Changes to a minibinder against an archaeal CBS domain-containing protein

The target was a CBS domain-containing protein from Archaea, possibly a single domain of it.

Target sequence: MSLTNPSLILNTSYTYESIIMVTVKDIMSSHLIYGDENSTVFDIIELMARNNVGCVVIMRSGVVKGIVTERDVVRSIYKERFNILDQKAQNIMSSPVVTTEEDQTPMLAAYIMRDKNIKKLIVMDDLDVKGIITQTDIVRNMDKVLHPCG

Starting binder sequence: QEPPEDFTEEEYREILRQRKAIRRELERRQEERARRNGKKPTDADRRLGERISEFLDRIIFKGLPVEQFAELLAQ

This is the structural model for those sequences.
């Protein structure tokens, strides 16, 4: 094995990257809870508490329309004075959804989050929802994201 | 400067003002839902109601510094 052999160097680098590439899929949450766009804020709170999740994906006829986050719920308390618990998910949800893909890097996901001023992205494969990646997921896995070979 | 999802003190005051009424209504609706089977709420229903109330408080105060949290509760 000679350090002067360009093919050997390239092969080693390629193998290294293939083994240690951290992707969105590696750190995302696949535990998804769904609600209909006509679900009430009461229903959403119950879903979040029952399932111990901070986000509910909002659907209409099999299509993702948005997400309701913990912050969306709190914001609705301030903005929706009357019948807050009867407000519909579609009225308080974050929409349109901002997405990424399973094969994208967590650093690109973090950039998108900062650029769009959001903390969560829906992970999609075409029209299929695969998971949710959060700013917290990236921070918790920062050692893997910044230094894949550990 | 400040995180975009942070609420101002005035916004938190309004949220806290409404919090008790919202908690009471959440508890009432959970009990009502549990009673639709013609029975008193089970222990599981009560635990869910407690989790809903604790969840609401947790998300309202999430990310708030401890000292600011204490100040808001003292009001």
């Amino acid at each position: 094995m000679s350090l002067t052999n360009p093919s050997l160097i390239l092969n080693t680098s390629y193998t290294y990257e293939s083994i240690i590439m951290v992707t969105v899929k590696d750190i995302m949450s696949s535990h998804l809870i769904y609600g209909d766009e006509n679900s009430t804020v009461f229903d959403i709170i119950e879903l979040m508490a029952r399932n111990n999740v901070g986000c509910v994906v909002i659907m209409r006829s099999g299509v993702v329309k948005g997400i309701v986050t913990e912050r969306d719920v709190v914001r609705s308390i301030y903005k929706e004075r009357f019948n807050i618990l009867d407000q519909k998910a579609q009225n308080i949800m974050s929409s349109p959804v901002v997405t990424t893909e399973e094969d994208q890097t967590p650093m690109l996901a973090a950039y998108i989050m900062r650029d769009k001023n959001i903390k969560k992205l829906i992970v999609m494969d075409d029209l299929d929802v695969k998971g949710i990646i959060t700013q917290t997921d990236i921070v918790r896995n920062m050692d893997k994201v910044l230094h894949p070979c550990g | 400067q400040e995180p975009p999802e942070d609420f101002t003190e005035e916004e938190y005051r309004e949220i806290l003002r409404q919090r008790k009424a919202i908690r009471r209504e959440l508890e009432r609706r959970q009990e009502e839902r549990a009673r639709r089977n013609g029975k008193k709420p089970t222990d599981a229903d009560r635990r869910l109601g407690e989790r809903i109330s604790e969840f609401l408080d947790r998300i309202i105060f999430k990310g708030l510094p401890v000292e600011q949290f204490a100040e808001l509760l003292a009001q």

Every structure and binding outcome described here was predicted by computation, not measured.

1. The predicted outcome of F7Y + I52W was a much less stable complex than with the starting binder, the initial working design. Binder loop residue Phe7 had rested against the target's Val74 and Arg75, whereas tyrosine kept only Val74. In helix 2, Trp52 left target Glu46 for Ile45 and Ile77. The binder shifted, and its Leu26 lost target Ile45. The bulky indole may have displaced helix 1, but the two changes could not be judged separately.

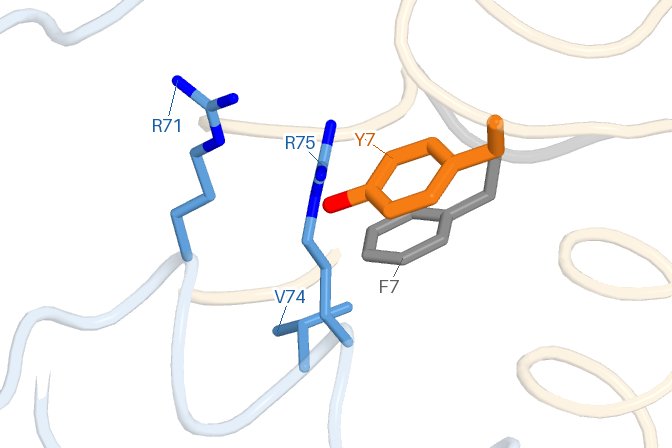
F7Y beside target Arg71, Val74 and Arg75, with the old side chain gray, the new one orange and target residues blue. Here and below, any dashes link polar atoms that lie close in one sampled model; the text goes by what most predictions agree on, which may be fewer bonds.

2. Computationally, the binder carrying R29G + R33M bound far less favorably than the working design. Both helix 1 arginines had lain against target Phe42. Arg29 had also touched target Leu85 and paired with Asp86, while Arg33 formed salt bridges with target Asp43 and Glu46. The mutant could not be placed reliably on the target. Removing both charges from this acidic patch, and introducing a helix-weakening glycine, offered a plausible explanation.

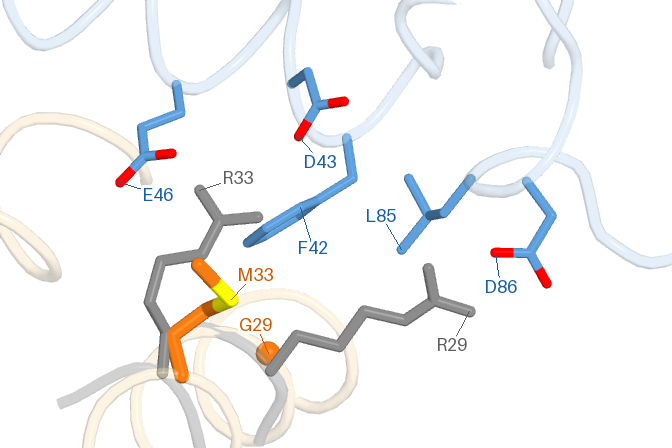
R29G + R33M laid onto the earlier design's pose, near target Phe42, Asp43, Glu46, Leu85 and Asp86.

3. The predicted binding outlook for E11D was negative. Glu11, in helix 1, had leaned on target Tyr78, and the shorter aspartate instead formed a salt bridge with target Arg81. The binder moved: its Asp6 lost a salt bridge to target Arg71, and its Phe7 left Val74 and Arg75 for Tyr78. The new ion pair apparently did not make up for the disturbed loop.

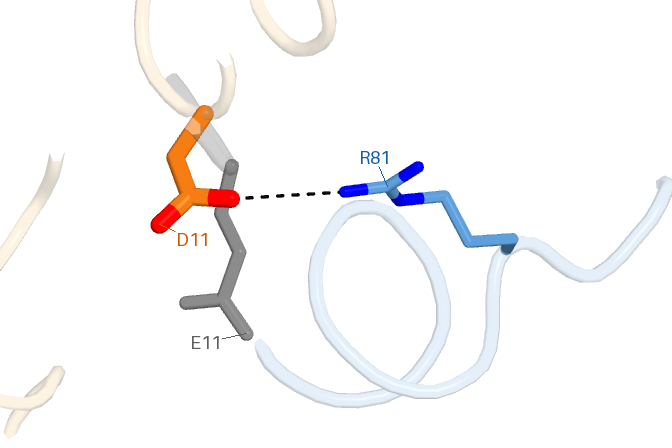
E11D near target Arg81, with the old binder laid onto the new pose.

4. Here E11N + Q18E sharply lowered predicted binding. Asn11 held no lasting contact with the target, and Glu18, further along helix 1, only grazed target Arg81, whereas glutamine had lain against Ile77. The binder again moved and lost the salt bridge from its Asp6 to target Arg71. The resemblance to mutant 3 suggested a cost of shortening residue 11, although the new charge at 18 may have added to it.

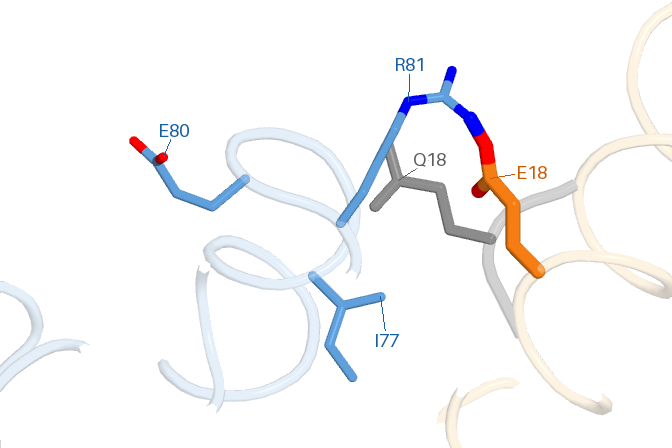
Q18E near target Ile77, Glu80 and Arg81.

5. The predicted outcome of I52L was a more stable complex, and this mutant became the working design. Isoleucine in helix 2 had touched only target Glu46; leucine kept that contact and also reached Phe42 and Ile45. Binder Ile22 gained target Leu85, although binder Arg51 lost its hold on Arg50. Leucine branches farther from the backbone and suits helices well, so it probably reached the hydrophobic patch without needing extra volume.

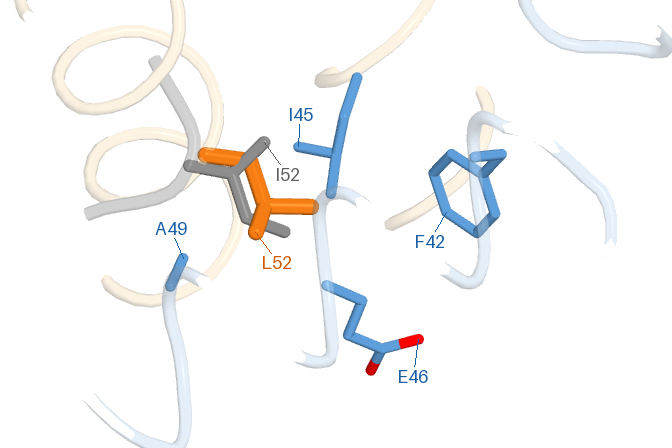
I52L among target Phe42, Ile45, Glu46 and Ala49.

6. Computationally, the binder carrying I22V bound comparably to the working design, and the change was not kept. Ile22, in helix 1, had nestled against target Ile77, Ile84 and Leu85, which the shorter valine only brushed. Elsewhere, new hydrogen bonds joined the backbone at binder Pro4 to target Arg75, and binder Tyr12 to target Arg71. These may have offset the looser fit, or close packing here may have mattered little.

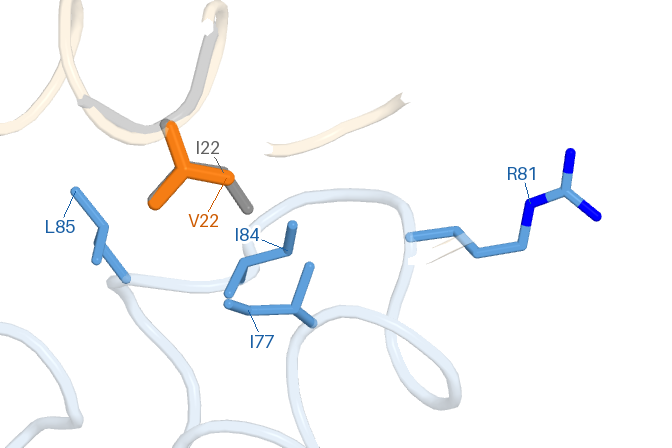
I22V near target Ile77, Arg81, Ile84 and Leu85.

7. The predicted binding outlook for R51A + I60V was strongly negative. In helix 2, Arg51 had donated a hydrogen bond to the backbone of target Ala49, which alanine could merely touch. Ile60 had met target Val74 and Ile77, but valine made no persistent contact. The binder shifted, and its Leu52 lost target Phe42. Trimming a polar and a hydrophobic anchor together probably loosened the helix.

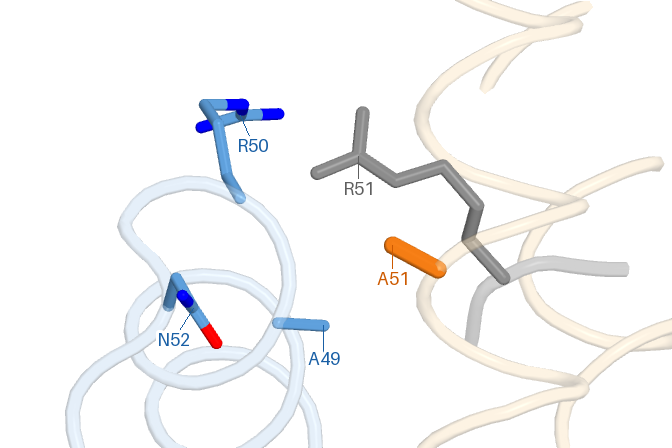
R51A near target Ala49, Arg50 and Asn52.

8. Here F55R kept predicted binding about steady and was not retained. Phe55, in helix 2, had covered target Ile45, Met48 and Ala49. Arginine kept Met48 and Ala49, hydrogen-bonded to target Asn52 and the Val53 backbone, and formed a salt bridge with Glu70, while binder Ile59 lost target Val74. An aliphatic stem with a charged tip seemed to suit this mixed site about as well as a ring.

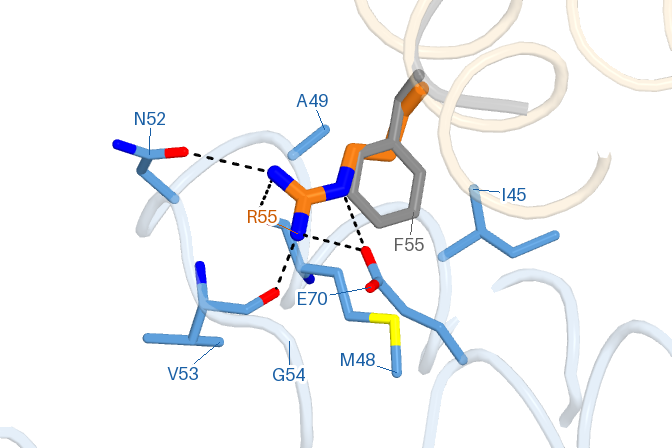
F55R among target Ile45, Met48, Ala49, Asn52, Val53 and Glu70.

9. The predicted outcome of E5F + R29Q was a more stable complex, and both changes joined I52L in the working design. In the binder's N-terminal loop, Glu5 had paired with target Lys119; phenylalanine instead lay across target Glu70, Arg71 and Val74, while binder Pro3 picked up Lys119. Gln29 preserved the contacts with target Phe42 and Leu85 and replaced the Asp86 salt bridge with a hydrogen bond. Binder Gln30 also gained Phe42, though binder Arg33 lost Glu46. Burial of the new ring may have helped, but neither change was tested alone.

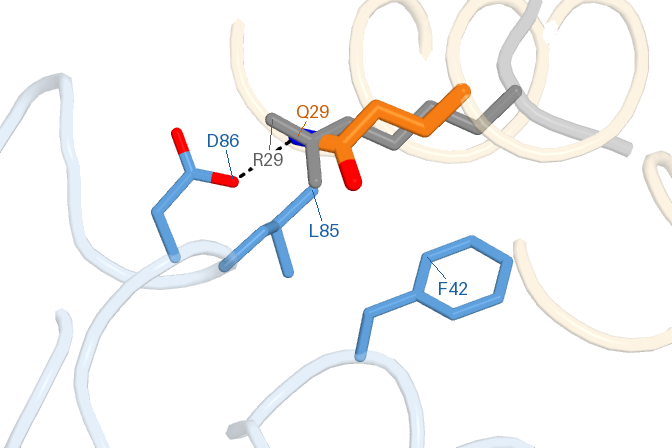
R29Q beside target Phe42, Leu85 and Asp86.

10. Computationally, the binder carrying E14D bound about as well as the working design, which stayed as it was. Glu14, in helix 1, had touched target Tyr78 and formed a salt bridge with Arg81. Aspartate kept Tyr78 and exchanged the bridge for a hydrogen bond to the backbone of target Lys79. The ion pair therefore appeared dispensable.

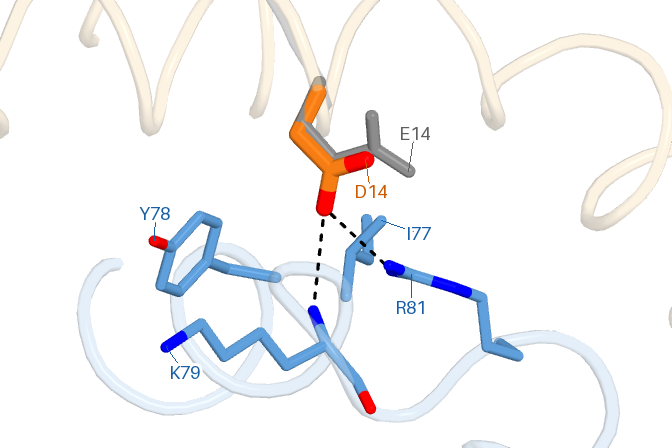
E14D near target Tyr78, Lys79 and Arg81.

11. The predicted binding outlook for E25Q + R58K was neutral, and neither change was kept. Gln25, in helix 1, rested on target Leu85 as glutamate had, presumably because that contact used the methylene groups the two share. Neither arginine nor lysine at position 58 in helix 2 engaged the target consistently.

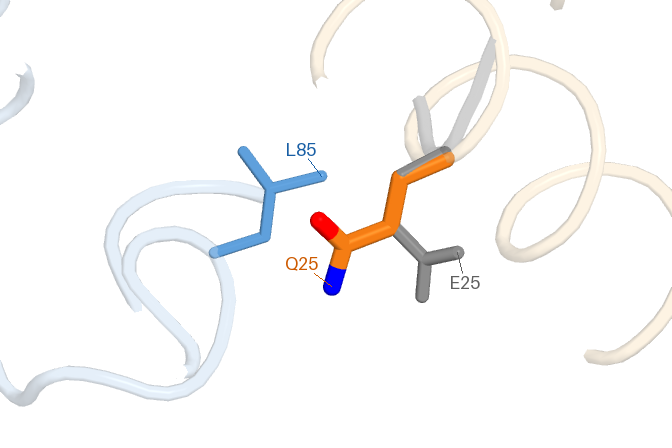
E25Q beside target Leu85.

12. Here I22V + L72F left predicted binding essentially level, so the working design stood. Binder Ile22 had met target Ile77 and Ile84, whereas valine met Ile84 and Leu85, staying on the same hydrophobic patch. Position 72, in helix 3, had no stable contact with the target as either leucine or phenylalanine.

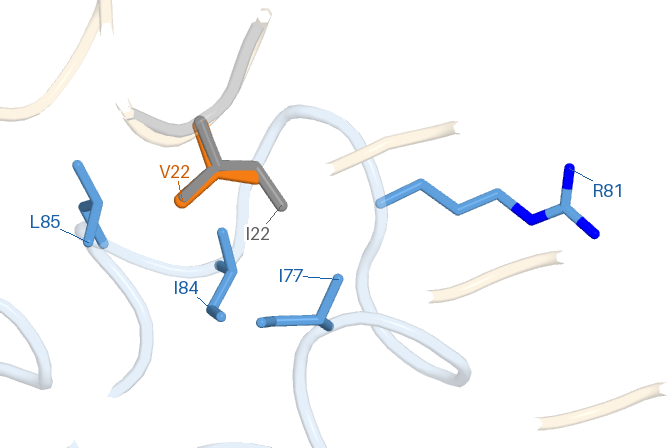
I22V near target Ile77, Arg81, Ile84 and Leu85.

13. The predicted outcome of E11K + L52F was a greatly destabilized complex. Binder Lys11 gave up target Tyr78 and scarcely reached Glu80. Binder Phe52 added target Ile45 and Ala49 to leucine's Phe42 and Glu46, but the pose changed, and binder Phe5 left Glu70 and Arg71. Either the charge reversal or the larger ring could have been responsible. Extra contacts at one position did not guarantee a better interface overall.

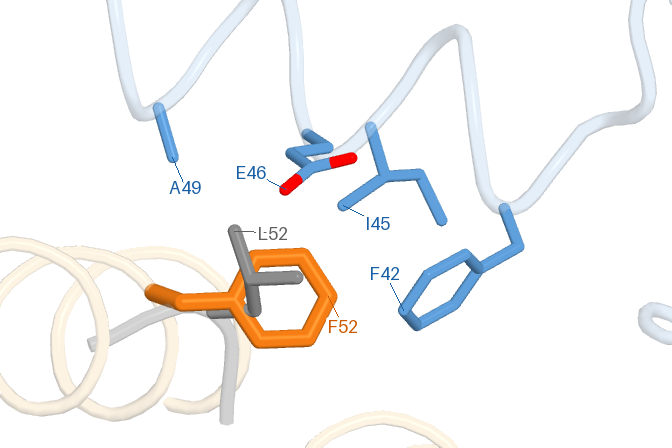
L52F among target Phe42, Ile45, Glu46 and Ala49.

14. Computationally, the binder carrying F7W + L26Q bound far less favorably than the working design. Phe7 had fitted the binder's loop against target Arg71, Val74 and Arg75, and Leu26 had seated helix 1 on target Phe42, Ile45 and Leu85. No dependable arrangement emerged for the mutant complex. Tryptophan may have been too large for the first site, or glutamine too polar for the second.

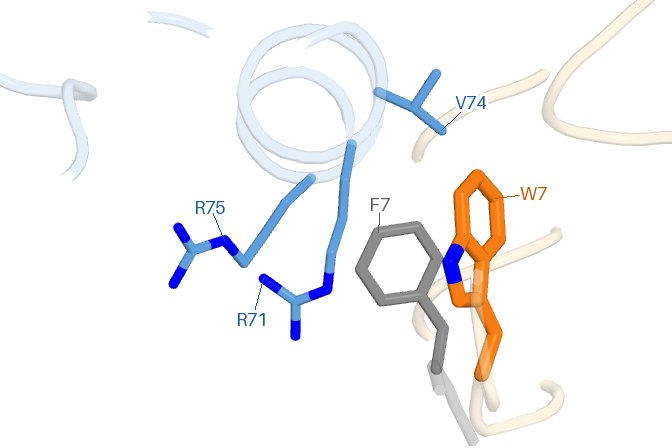
F7W laid onto the earlier design's pose, near target Arg71, Val74 and Arg75.

15. The predicted binding outlook for E9P was neutral, and the change was not adopted. Binder residue 9 had no sustained target contact before or after. Proline usually disrupts helices, but this position lay at the start of helix 1, where the lack of a backbone amide hydrogen generally costs little.

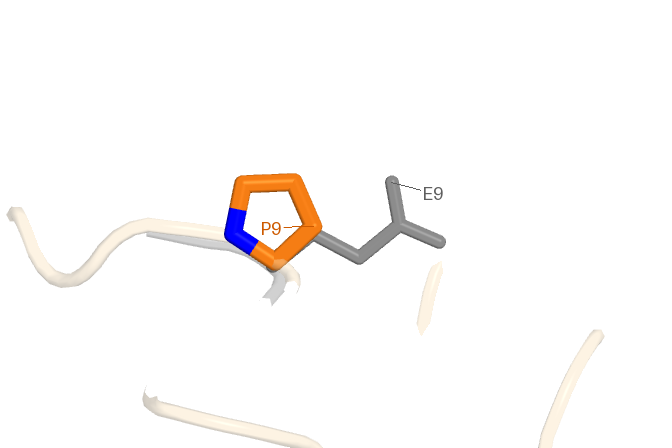
E9P, with no target residue close enough to be drawn.

16. Here L26F + R51M lowered predicted binding greatly. Binder Phe26 touched the same target residues as leucine: Phe42, Ile45 and Leu85. Binder Met51 could not reproduce arginine's hydrogen bond to the target Ala49 backbone and only skimmed Ala49 and Arg50. Binder Glu25 also came close to the like-charged target Asp86. As in mutant 7, the missing hydrogen bond was a possible cause, though crowding by the ring could not be excluded.

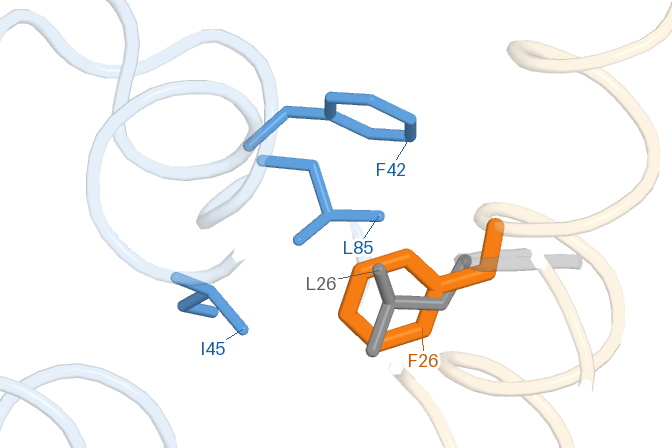
L26F against target Phe42, Ile45 and Leu85.

17. The predicted outcome of F5I + L56F was a less stable complex. Isoleucine in the binder's loop kept none of Phe5's contacts with target Glu70, Arg71 and Val74. In helix 2, Phe56 settled on target Ile77, which leucine had only grazed, but binder Ile60 lost target Val74. The result was consistent with position 5 needing the reach of a ring rather than hydrophobicity alone, although Phe56 may have shared the cost.

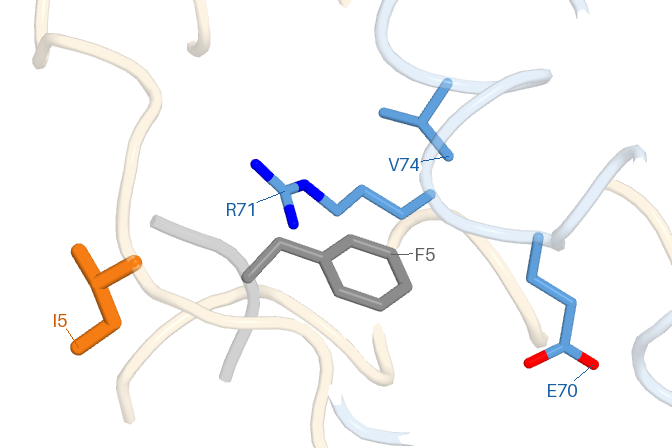
F5I near target Glu70, Arg71 and Val74.

18. Computationally, the binder carrying E14G bound comparably to the working design and did not replace it. Glycine lost the salt bridge to target Arg81 and nearly all contact with Tyr78. Taken with mutant 10, this suggested that the binder's side chain at 14 contributed little, despite its apparently useful contacts.

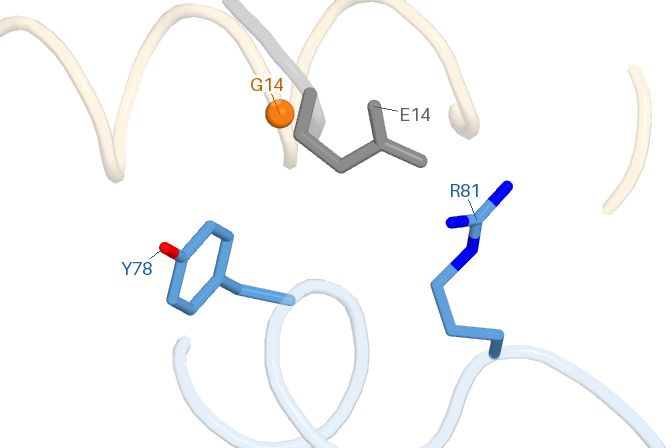
E14G near target Tyr78 and Arg81.

19. The predicted binding outlook for I22V, now made alone on the working design from mutant 9, was neutral, and isoleucine stayed. Binder Val22 kept target Ile84 but lost Ile77. Together with mutants 6 and 12, this indicated that a slightly smaller hydrophobic side chain served about equally well.

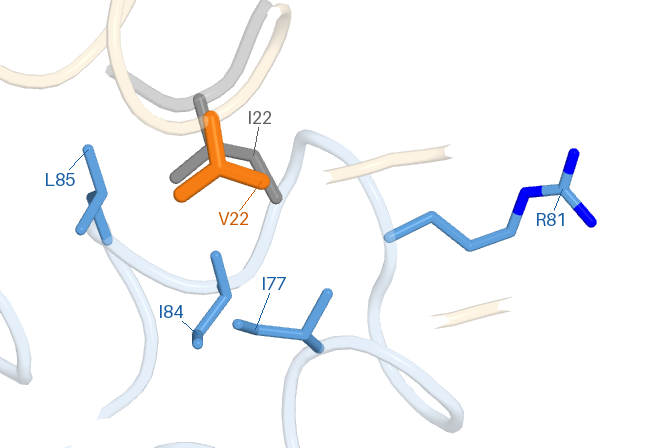
I22V near target Ile77, Arg81, Ile84 and Leu85.

The best design overall was mutant 9, carrying E5F + R29Q + I52L. It was predicted to bind far better than the starting binder, with a confidently modelled interface.

Final binder sequence: QEPPFDFTEEEYREILRQRKAIRRELERQQEERARRNGKKPTDADRRLGERLSEFLDRIIFKGLPVEQFAELLAQ

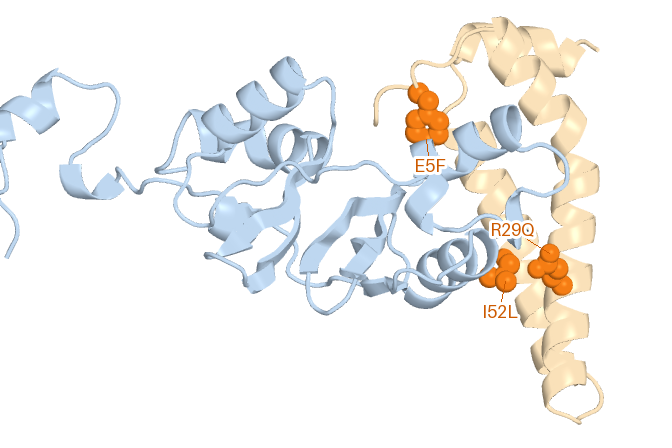
The whole final complex, with the target pale blue, the binder pale orange and the side chains that differ from the start as orange spheres.

The predictions favored a binder that covered two hydrophobic areas of the target. Around target Phe42, Ile45 and Leu85, they favored leucine at binder positions 26 and 52. Around target Val74, Ile77 and Tyr78, the final design used phenylalanine at loop positions 5 and 7 and isoleucine at 15, 59 and 60. Of all these, only Leu52 had its benefit shown by a single change.

At the polar margins, the predictions favored keeping binder Glu11 against target Tyr78, since every mutant that replaced it shifted and fared worse. With less certainty, they favored Arg51 as a donor to the target Ala49 backbone, a long polar residue at 29 near target Asp86, and Arg33 facing target Asp43. Binder Asp6 and Lys62 paired with target Arg71 and Glu70, respectively, but were never varied. Position 22 accepted isoleucine or valine, position 55 accepted phenylalanine or arginine, and positions 9, 14, 25, 58 and 72 tolerated the changes tried.

The predictions argued against shortening residue 11. They also cautioned, on the evidence of paired changes only, against larger rings at 7, aromatic residues at 26 or 52, a polar residue at 26, smaller side chains at 5 or 60, and removal of the polar groups at 29, 33 and 51. Above all, they disfavored new local contacts that came at the price of moving the binder from its seat.